The surface this antibody covers on its target, an aldehyde dehydrogenase sequence that may be a single domain, is made mostly of helices and loops. It mixes exposed methionine, valine, proline and leucine with polar side chains, several arginines among them.

Target sequence: MAIFILKERATSRSMVVRARCTSCARTVAVENAGAEGTMVWRDPNLSSVELVRETDKPGLILKSD

Starting antibody Fv: VH: QVQLVQSGAEVKKPGSSVKVSCKASGGTFSSFGINWVRQAPGQGLEWMGGIYPGYGVINYAQKFQGRVTITADKSTSTAYMELSSLRSEDTAVYYCARTLLDESLKSPVLDVWGQGTTVTVSS VL: QSVLTQPPSASGTPGQRVTISCSGSSSNIGDFSVNWYQQLPGTAPKLLIYDDDKRPSGVPDRFSGSKSGTSASLAISGLQSEDEADYYCAAGDEDLVSWVFGGGIKLTVL

Predicted complex (target, then binder):
């Protein structure tokens, strides 16, 4: 299991998801979509998915407005 | 039923800009993406960027970032691509293509293509 | 250099079956459906296969697609002279924020 950050490209809307793979992370986002609808999370042109890499150094993972 | 009709051929000098139009008919312009794909003579297809007018998203291929500007006018259902600082290697056919994604599809698809706009860059 | 890899050419004789390959990565073919396009000389690309293996209305059933892992194939059975064209595979890509294409394969019907 890994941690992924999904970000909508047009807005600051984001999700942090535990999943086995990038496409699995998109499936979790689709299941939890709100007013933005599901297509935003299915289309790589409308949202991004980034793996949170394991590291022993402190660092910023996500900042919200 | 969706059709994409592009503006006519252009002949340009190096250093100038070109703006190509793509008018959509027979569908809902705000619910789809419009993409720009070019093809140099004897070469393959190369994605340049795209716009989703209803989502307010514009994406550019890294190669063209800074030279290409993609816009849309929802009132006329028309997308535009402007390429600046033209060089001879920008001589190509420029296509627009619609991105379709709905619940019947597993992934997005470029299902409808415009007829292409030939841009020739020569001195 | 294209993101998806295709051989530059293929050939066959009328009536034969030919298979056209396309190789990608986990960020494109691994995560997204493969689409295939036919491009006749002087014309725009035409959608031939979508969602890995589905045909749009009007595409003959002698065209078929398949996908395994990060590779995809287009098969053309009962080859005809009008099938002489360029063929491109395409997919979305998680990393490149783009549509990625194969380099195209020129199919010659002998």
């Amino acid at each position: 299991m890994a941690i992924f950050i999904l970000k909508e490209r047009a807005t600051s809307r984001s999700m942090v998801v535990r999943a086995r793979c990038t496409s699995c992370a998109r499936t979790v986002a689709v299941e939890n979509a709100g007013a933005e609808g599901t297509m935003v999370w299915r289309d790589p042109n409308l949202s991004s998915v980034e793996l949170v890499r394991e590291t022993d150094k402190p660092g910023l993972i996500l900042k919200s407005d | 039923q969706v059709q994409l009709v592009q503006s006519g051929a252009e002949v340009k000098k190096p250093g100038s800009s070109v703006k190509v139009s793509c008018k959509a008919s027979g569908g809902t312009f705000s619910s789809f993406g419009i993409n720009w794909v070019r093809q140099a003579p004897g070469q393959g297809l190369e994605w340049m960027g795209g716009i989703y007018p209803g989502y307010g998203v514009i994406n550019y291929a890294q190669k063209f970032q800074g030279r290409v500007t993609i816009t849309a006018d929802k009132s006329t259902s028309t997308a535009y691509m402007e390429l600046s600082s033209l060089r001879s290697e920008d001589t190509a056919v420029y296509y627009c293509a619609r991105t379709l994604l709905d619940e019947s599809l597993k992934s997005p698809v470029l299902d409808v293509w415009g007829q292409g706009t030939t841009v020739t860059v020569s001195s | 250099q294209s993101v998806l890899t295709q051989p530059p050419s293929a050939s066959g004789t009328p009536g034969q079956r030919v298979t056209i390959s396309c190789s990608g990565s986990s960020s494109n073919i691994g995560d997204f459906s493969v689409n295939w396009y036919q491009q006749l000389p002087g014309t725009a690309p035409k959608l031939l296969i979508y969602d890995d293996d589905k045909r749009p209305s009007g595409v003959p059933d002698r065209f078929s697609g398949s996908k395994s892992g990060t590779s995809a194939s287009l098969a053309i059975s009962g080859l005809q002279s009008e099938d002489e064209a360029d063929y491109y595979c395409a997919a979305g890509d998680e990393d490149l924020v783009s549509w990625v294409f194969g380099g195209g394969i020129k199919l010659t019907v002998l």

Numbering runs sequentially along each chain. All structures and outcomes here are computed, and none has been confirmed by experiment. Each variant is compared with the reference, the best design so far, beginning with the starting antibody.

## Variant 1

Q: With lysine in place of heavy-chain Glu103 and methionine in place of light-chain Glu94, is predicted binding stronger or weaker?

A: Much weaker. Glu94 forms a salt bridge with the target's Arg26, which neutral methionine cannot keep, while Glu103 only grazes the target. The lost charge pair may matter, but the variant yields no reliable structure to check.

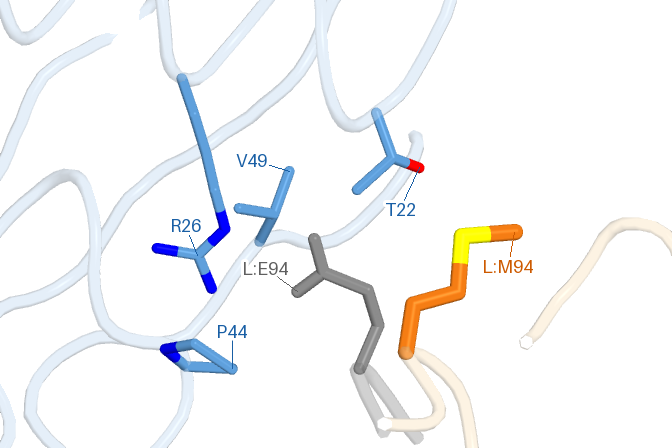
Methionine (orange) in place of light-chain Glu94 (gray), with the target's Thr22, Arg26, Pro44 and Val49 (blue). Only one of the repeated predictions is pictured each time, with dashes for its possible hydrogen bonds; some don't hold up in repeat predictions, and the text doesn't count them.

## Variant 2

Q: Which way does predicted binding move with tryptophan in place of heavy-chain Tyr55 and arginine in place of heavy-chain Ser107?

A: Downward. Tyr55 rests against the target's Val40 and Leu46, but tryptophan keeps only Leu46. Arg107 gains a hydrogen bond to the target's Ser23, yet also lies against its Arg26, where like charges may repel.

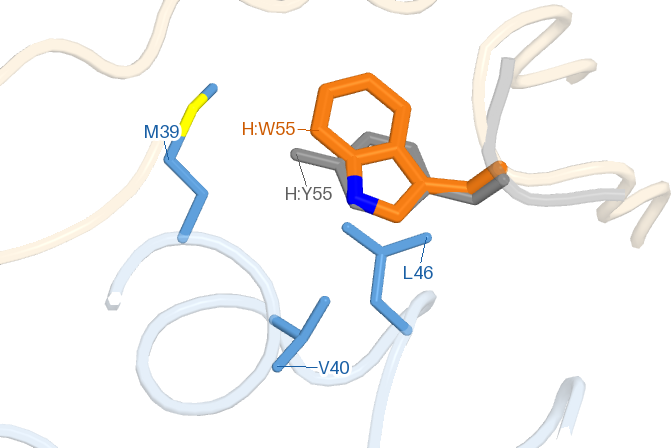
Tryptophan in place of heavy-chain Tyr55, with the target's Met39, Val40 and Leu46.

## Variant 3

Q: Might a variant with methionine in place of heavy-chain Tyr52 and histidine in place of light-chain Asp31 bind more poorly?

A: Yes, far poorer binding is expected. Tyr52 hydrogen-bonds to the target's Asp43 and touches its Asn45 and Leu46. Methionine has no hydroxyl and retains only Leu46. His31 adds a hydrogen bond to the target's Thr22, apparently too little to compensate.

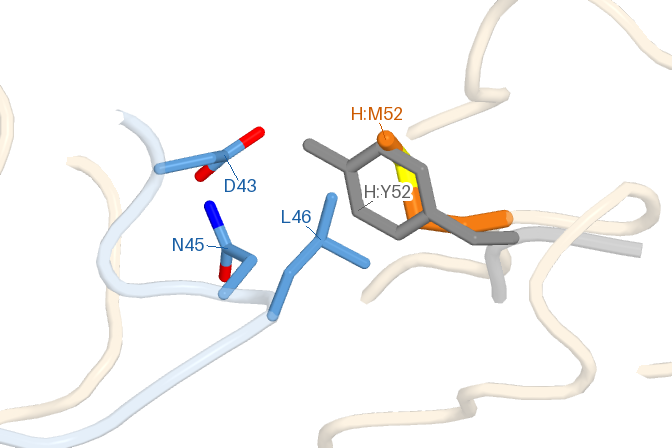
Methionine in place of heavy-chain Tyr52, with the target's Asp43, Asn45 and Leu46.

## Variant 4

Q: Which word fits predicted binding with alanine in place of heavy-chain Glu103 and arginine in place of light-chain Val97: stronger or weaker?

A: Weaker. Val97 lies against the target's Arg9, and arginine keeps that contact while bringing two positive charges together, a plausible penalty. Heavy-chain position 103 stays marginal, and heavy-chain Leu101 loses touch with the target's Asp43.

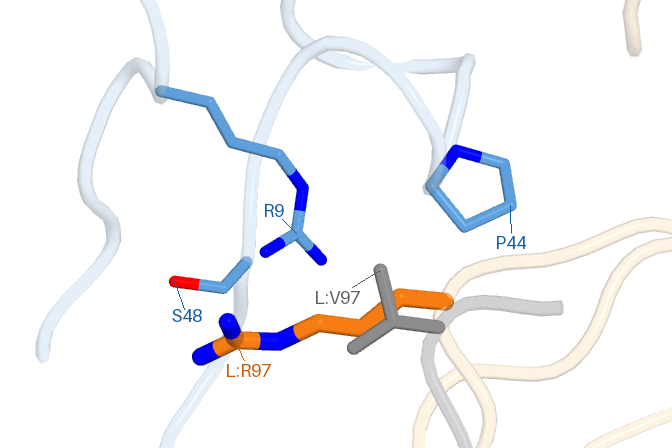
Arginine in place of light-chain Val97, with the target's Arg9, Pro44 and Ser48.

## Variant 5

Q: In which direction does modelled binding shift with phenylalanine in place of heavy-chain Tyr52 and tyrosine in place of light-chain Glu94?

A: Sharply downward. The swaps remove both the hydroxyl that bonds to the target's Asp43 and the charge that pairs with its Arg26. Either loss could be responsible, and the new contacts are too uncertain to describe.

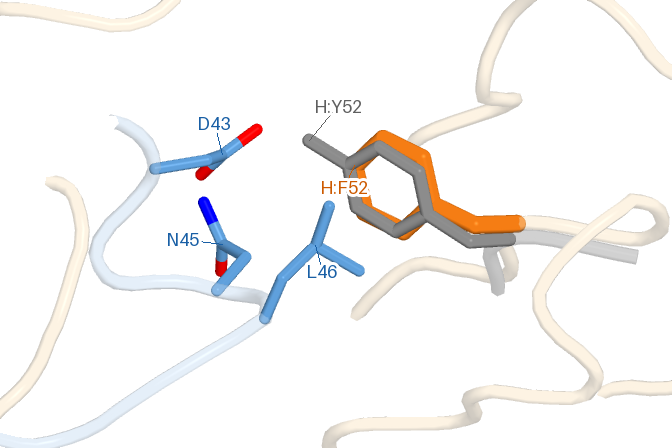
Phenylalanine in place of heavy-chain Tyr52, laid onto the reference pose, with the target's Asp43, Asn45 and Leu46.

## Variant 6

Q: Should we expect poorer binding with tyrosine in place of heavy-chain Phe32 and phenylalanine in place of heavy-chain Tyr52?

A: Yes, much poorer binding is predicted, and no dependable pose emerges. Phe32 has no stable contact with the target, so suspicion falls on losing the hydrogen bond from Tyr52 to the target's Asp43, although the pairing leaves this unproven.

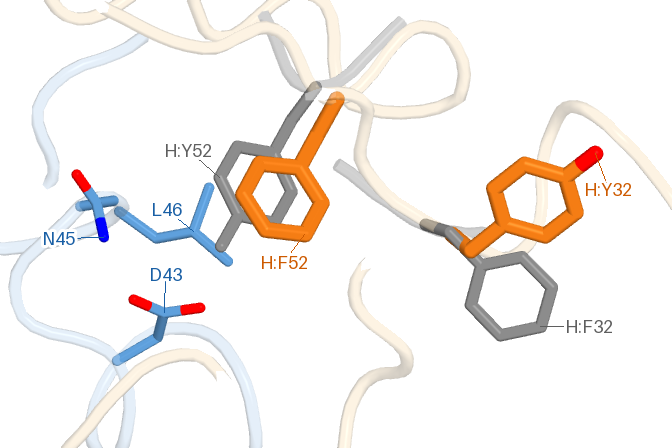
Phenylalanine in place of heavy-chain Tyr52 and tyrosine in place of heavy-chain Phe32, laid onto the reference pose, with the target's Asp43, Asn45 and Leu46.

## Variant 7

Q: Is computed binding stronger or weaker with tyrosine in place of heavy-chain Thr99 and isoleucine in place of light-chain Asp93?

A: Far weaker. Thr99 only brushes the target's Asp43, and Asp93 its Pro44. The variant cannot be placed with confidence, and those faint contacts do not explain so large a drop.

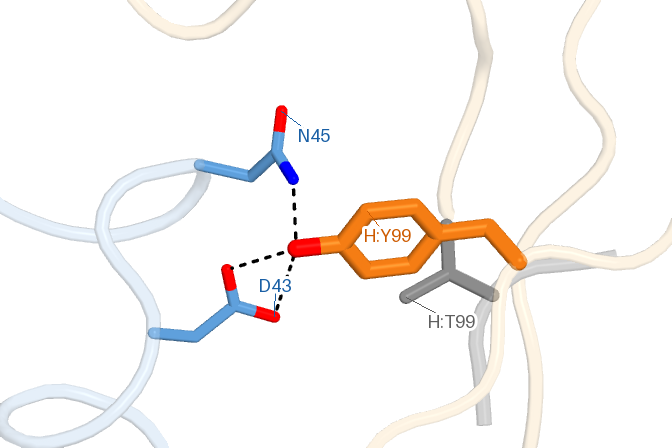
Tyrosine in place of heavy-chain Thr99, with the target's Asp43 and Asn45.

## Variant 8

Q: Where does predicted binding go with leucine in place of heavy-chain Tyr55 and isoleucine in place of light-chain Val97?

A: Down. Isoleucine preserves the contact with the target's Arg9. Leucine keeps the target's Leu46 but misses its Val40, as tryptophan does, suggesting that shape matters here as well as hydrophobicity. Heavy-chain Leu101 also parts from the target's Asp43.

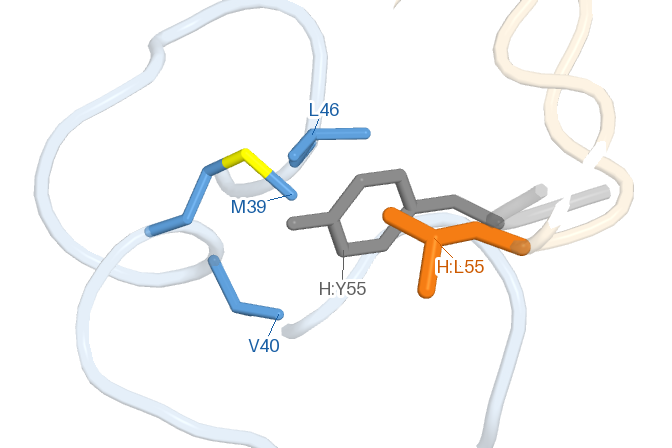
Leucine in place of heavy-chain Tyr55, with the target's Met39, Val40 and Leu46.

## Variant 9

Q: Might binding suffer with glutamate in place of heavy-chain Val57 and leucine in place of light-chain Val97?

A: Yes, a large loss is expected. Val57 nestles against the target's Arg9, Ala10 and Leu46, and Val97 also meets that arginine. Partly burying a charge at position 57 may cost more than any attraction to the arginine repays, though there is no trustworthy pose to confirm it.

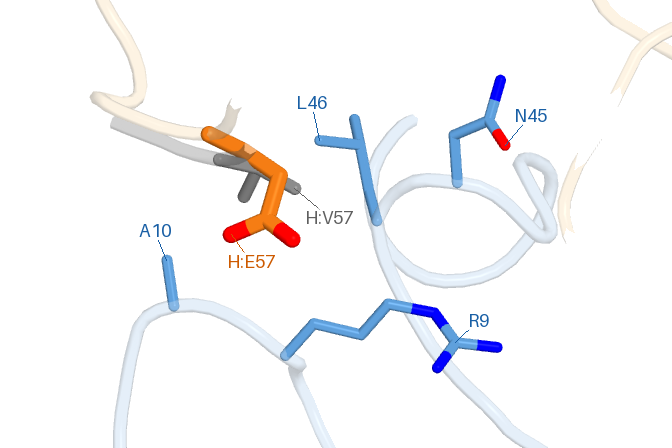
Glutamate in place of heavy-chain Val57, with the target's Arg9, Ala10, Asn45 and Leu46.

## Variant 10

Q: Stronger or weaker: what is predicted for tyrosine in place of both heavy-chain Asn59 and light-chain Glu94?

A: Much weaker binding. Asn59 hydrogen-bonds to the backbone of the target's Asn45, and Glu94 pairs with its Arg26. Bulky neutral rings probably disrupt these polar links, but the variant's placement is uncertain.

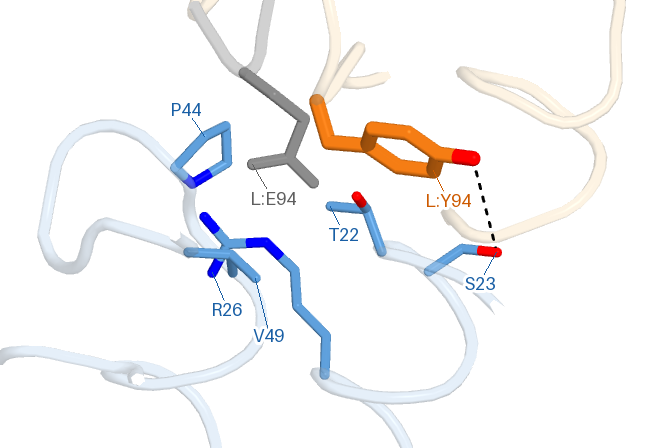
Tyrosine in place of light-chain Glu94, with the target's Thr22, Ser23, Arg26, Pro44 and Val49.

## Variant 11

Q: Which direction does computed binding take with glutamine in place of heavy-chain Tyr55 and alanine in place of heavy-chain Leu101?

A: Downward. Glutamine keeps the target's Leu46 and loses its Val40. Leu101 spans the target's Met39, Arg42 and Asp43, whereas alanine reaches only Met39. Contacts gained elsewhere seem not to repay this thinner packing.

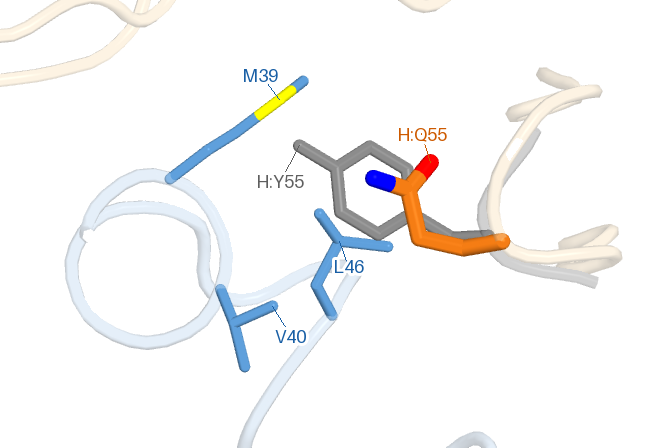
Glutamine in place of heavy-chain Tyr55, with the target's Met39, Val40 and Leu46.

## Variant 12

Q: Is poorer binding expected with isoleucine in place of heavy-chain Val57 and tyrosine in place of heavy-chain Ser107?

A: Yes, the prediction is far poorer. Isoleucine keeps all of valine's partners, and Tyr107 newly meets the target's Arg42. Heavy-chain Leu101 loses the target's Asp43, but hydrogen bonds appear elsewhere, so the contacts leave this drop unexplained.

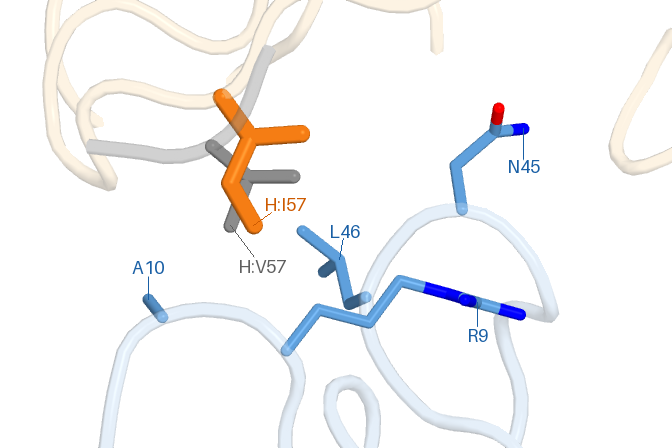
Isoleucine in place of heavy-chain Val57, with the target's Arg9, Ala10, Asn45 and Leu46.

## Variant 13

Q: With tyrosine in place of heavy-chain Phe32 and leucine in place of light-chain Gly92, is modelled binding stronger or weaker?

A: Stronger. Leucine settles against the target's Pro44, a nonpolar ring that glycine does not engage. Heavy-chain Asn59 and light-chain Val97 gain contact with the target's Asn45, though heavy-chain Asp102 loses a backbone hydrogen bond to its Arg42. Tyr32 makes no stable contact, so leucine is the likelier contributor, but it is not tested alone. Both swaps enter the reference.

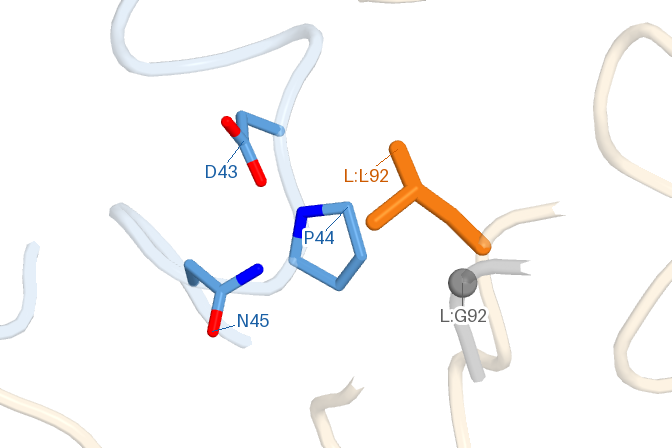
Leucine in place of light-chain Gly92, with the target's Asp43, Pro44 and Asn45.

## Variant 14

Q: Which way does predicted binding shift with tryptophan in place of heavy-chain Tyr52 and isoleucine in place of light-chain Glu94?

A: Steeply downward. Tryptophan still touches the target's Asn45 and Leu46 but makes no hydrogen bond to its Asp43. Isoleucine trades the target's Thr22 and Arg26 for its Pro44. Nonpolar contact seems a poor substitute for the lost hydrogen bond and salt bridge.

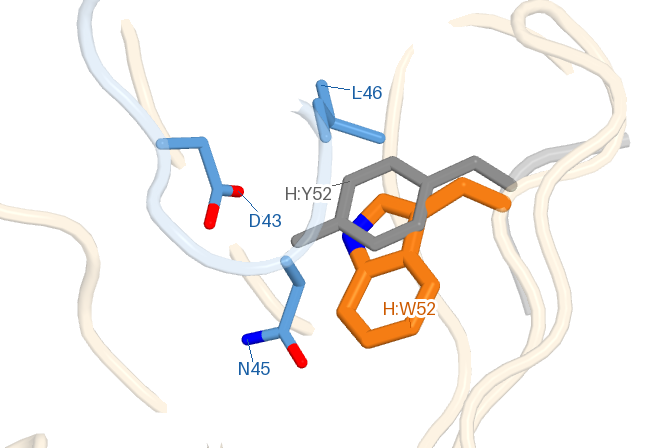
Tryptophan in place of heavy-chain Tyr52, with the target's Asp43, Asn45 and Leu46.

## Variant 15

Q: Might a variant with serine in place of heavy-chain Tyr52 and tyrosine in place of heavy-chain Leu101 bind more poorly?

A: No; it is predicted to bind better. Serine gives up the hydrogen bond to the target's Asp43, but Tyr101 supplies one, while keeping leucine's contact with the target's Met39 and adding its Leu46. Small serine may make room for the incoming ring, so the swaps plausibly cooperate. Heavy-chain Glu103 also gains hydrogen bonds to the target's Thr38. Both swaps are carried forward.

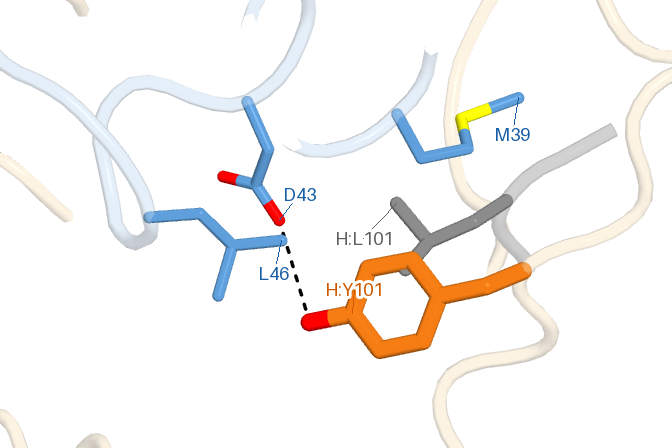
Tyrosine in place of heavy-chain Leu101, with the target's Met39, Asp43 and Leu46.

## Variant 16

Q: Is predicted binding stronger or weaker with isoleucine in place of light-chain Ser33 and glutamate in place of light-chain Lys54?

A: Stronger. Neither position holds a lasting contact with the target before or after, although light-chain Leu92 now reaches the target's Asp43. The effect is presumably indirect, and the contacts cannot assign it to either swap. The reference takes on both.

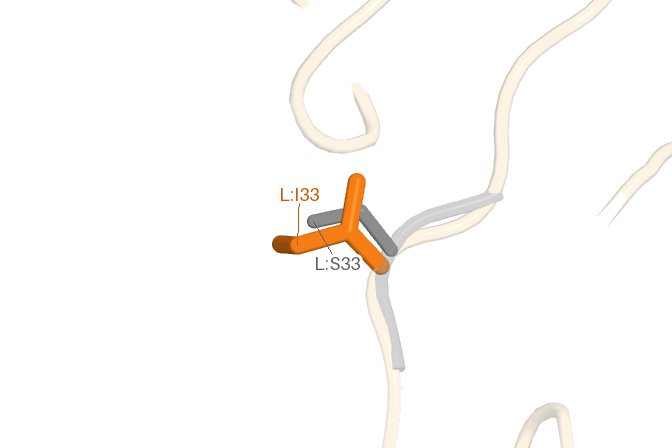
Isoleucine in place of light-chain Ser33, with no target residue near enough to be drawn.

## Variant 17

Q: In which direction does modelled binding move with tyrosine in place of heavy-chain Val57 and aspartate in place of light-chain Glu94?

A: Downward. The shorter aspartate keeps the salt bridge to the target's Arg26 but loses its Thr22. Tyrosine retains the target's Leu46 and adds its Asn45. Either the reduced reach or the extra bulk could be the cost, and the reference stands.

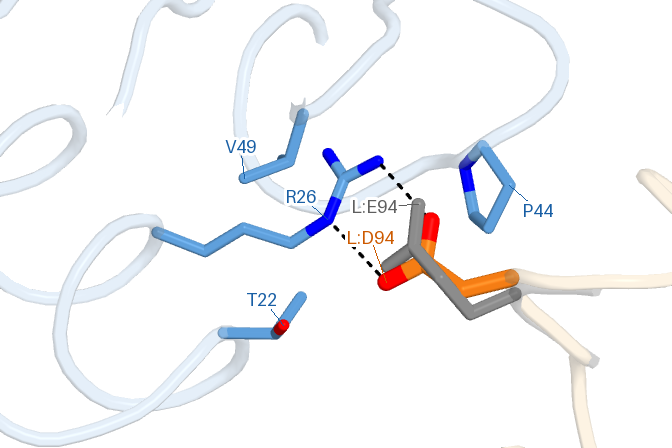
Aspartate in place of light-chain Glu94, with the target's Thr22, Arg26, Pro44 and Val49.

## What the predictions favor

The best design overall is variant 16, predicted to bind far better than the starting antibody. It carries heavy-chain Tyr32, Ser52 and Tyr101 with light-chain Ile33, Glu54 and Leu92.

Final sequence: VH: QVQLVQSGAEVKKPGSSVKVSCKASGGTFSSYGINWVRQAPGQGLEWMGGISPGYGVINYAQKFQGRVTITADKSTSTAYMELSSLRSEDTAVYYCARTLYDESLKSPVLDVWGQGTTVTVSS VL: QSVLTQPPSASGTPGQRVTISCSGSSSNIGDFIVNWYQQLPGTAPKLLIYDDDERPSGVPDRFSGSKSGTSASLAISGLQSEDEADYYCAALDEDLVSWVFGGGIKLTVL

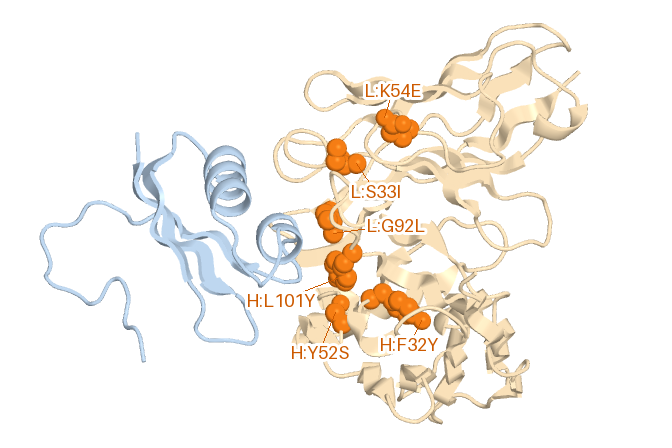
The whole final complex, with the target pale blue, the binder pale orange and side chains that differ from the start as orange spheres.

The predictions favor close packing around the target's stretch from Met39 to Leu46. In the confidently modelled final interface, heavy-chain Tyr55, Val57 and Tyr101 gather around the target's Leu46, heavy-chain Pro108 meets its Met39 and Asp43, and light-chain Phe32 and Leu92 cover its Pro44. A tyrosine near the target's Asp43 appears valuable, from either heavy-chain position 52 or 101, although the hydrogen bond itself is not evident in the final model.

Around that core, the favored design keeps polar partners: heavy-chain Asn59 for the target's Asn45, heavy-chain Glu103 for its Thr38, light-chain Asp31 for its Ser23, and light-chain Glu94, an acid long enough to reach both its Thr22 and Arg26.

Because every variant pairs two swaps, the cautions are inferences. The predictions disfavor removing heavy-chain Tyr52 without supplying a tyrosine nearby, replacing heavy-chain Tyr55, neutralizing or shortening light-chain Glu94, adding bulk or charge at heavy-chain positions 57 and 107, and setting a positive side chain beside the target's arginines.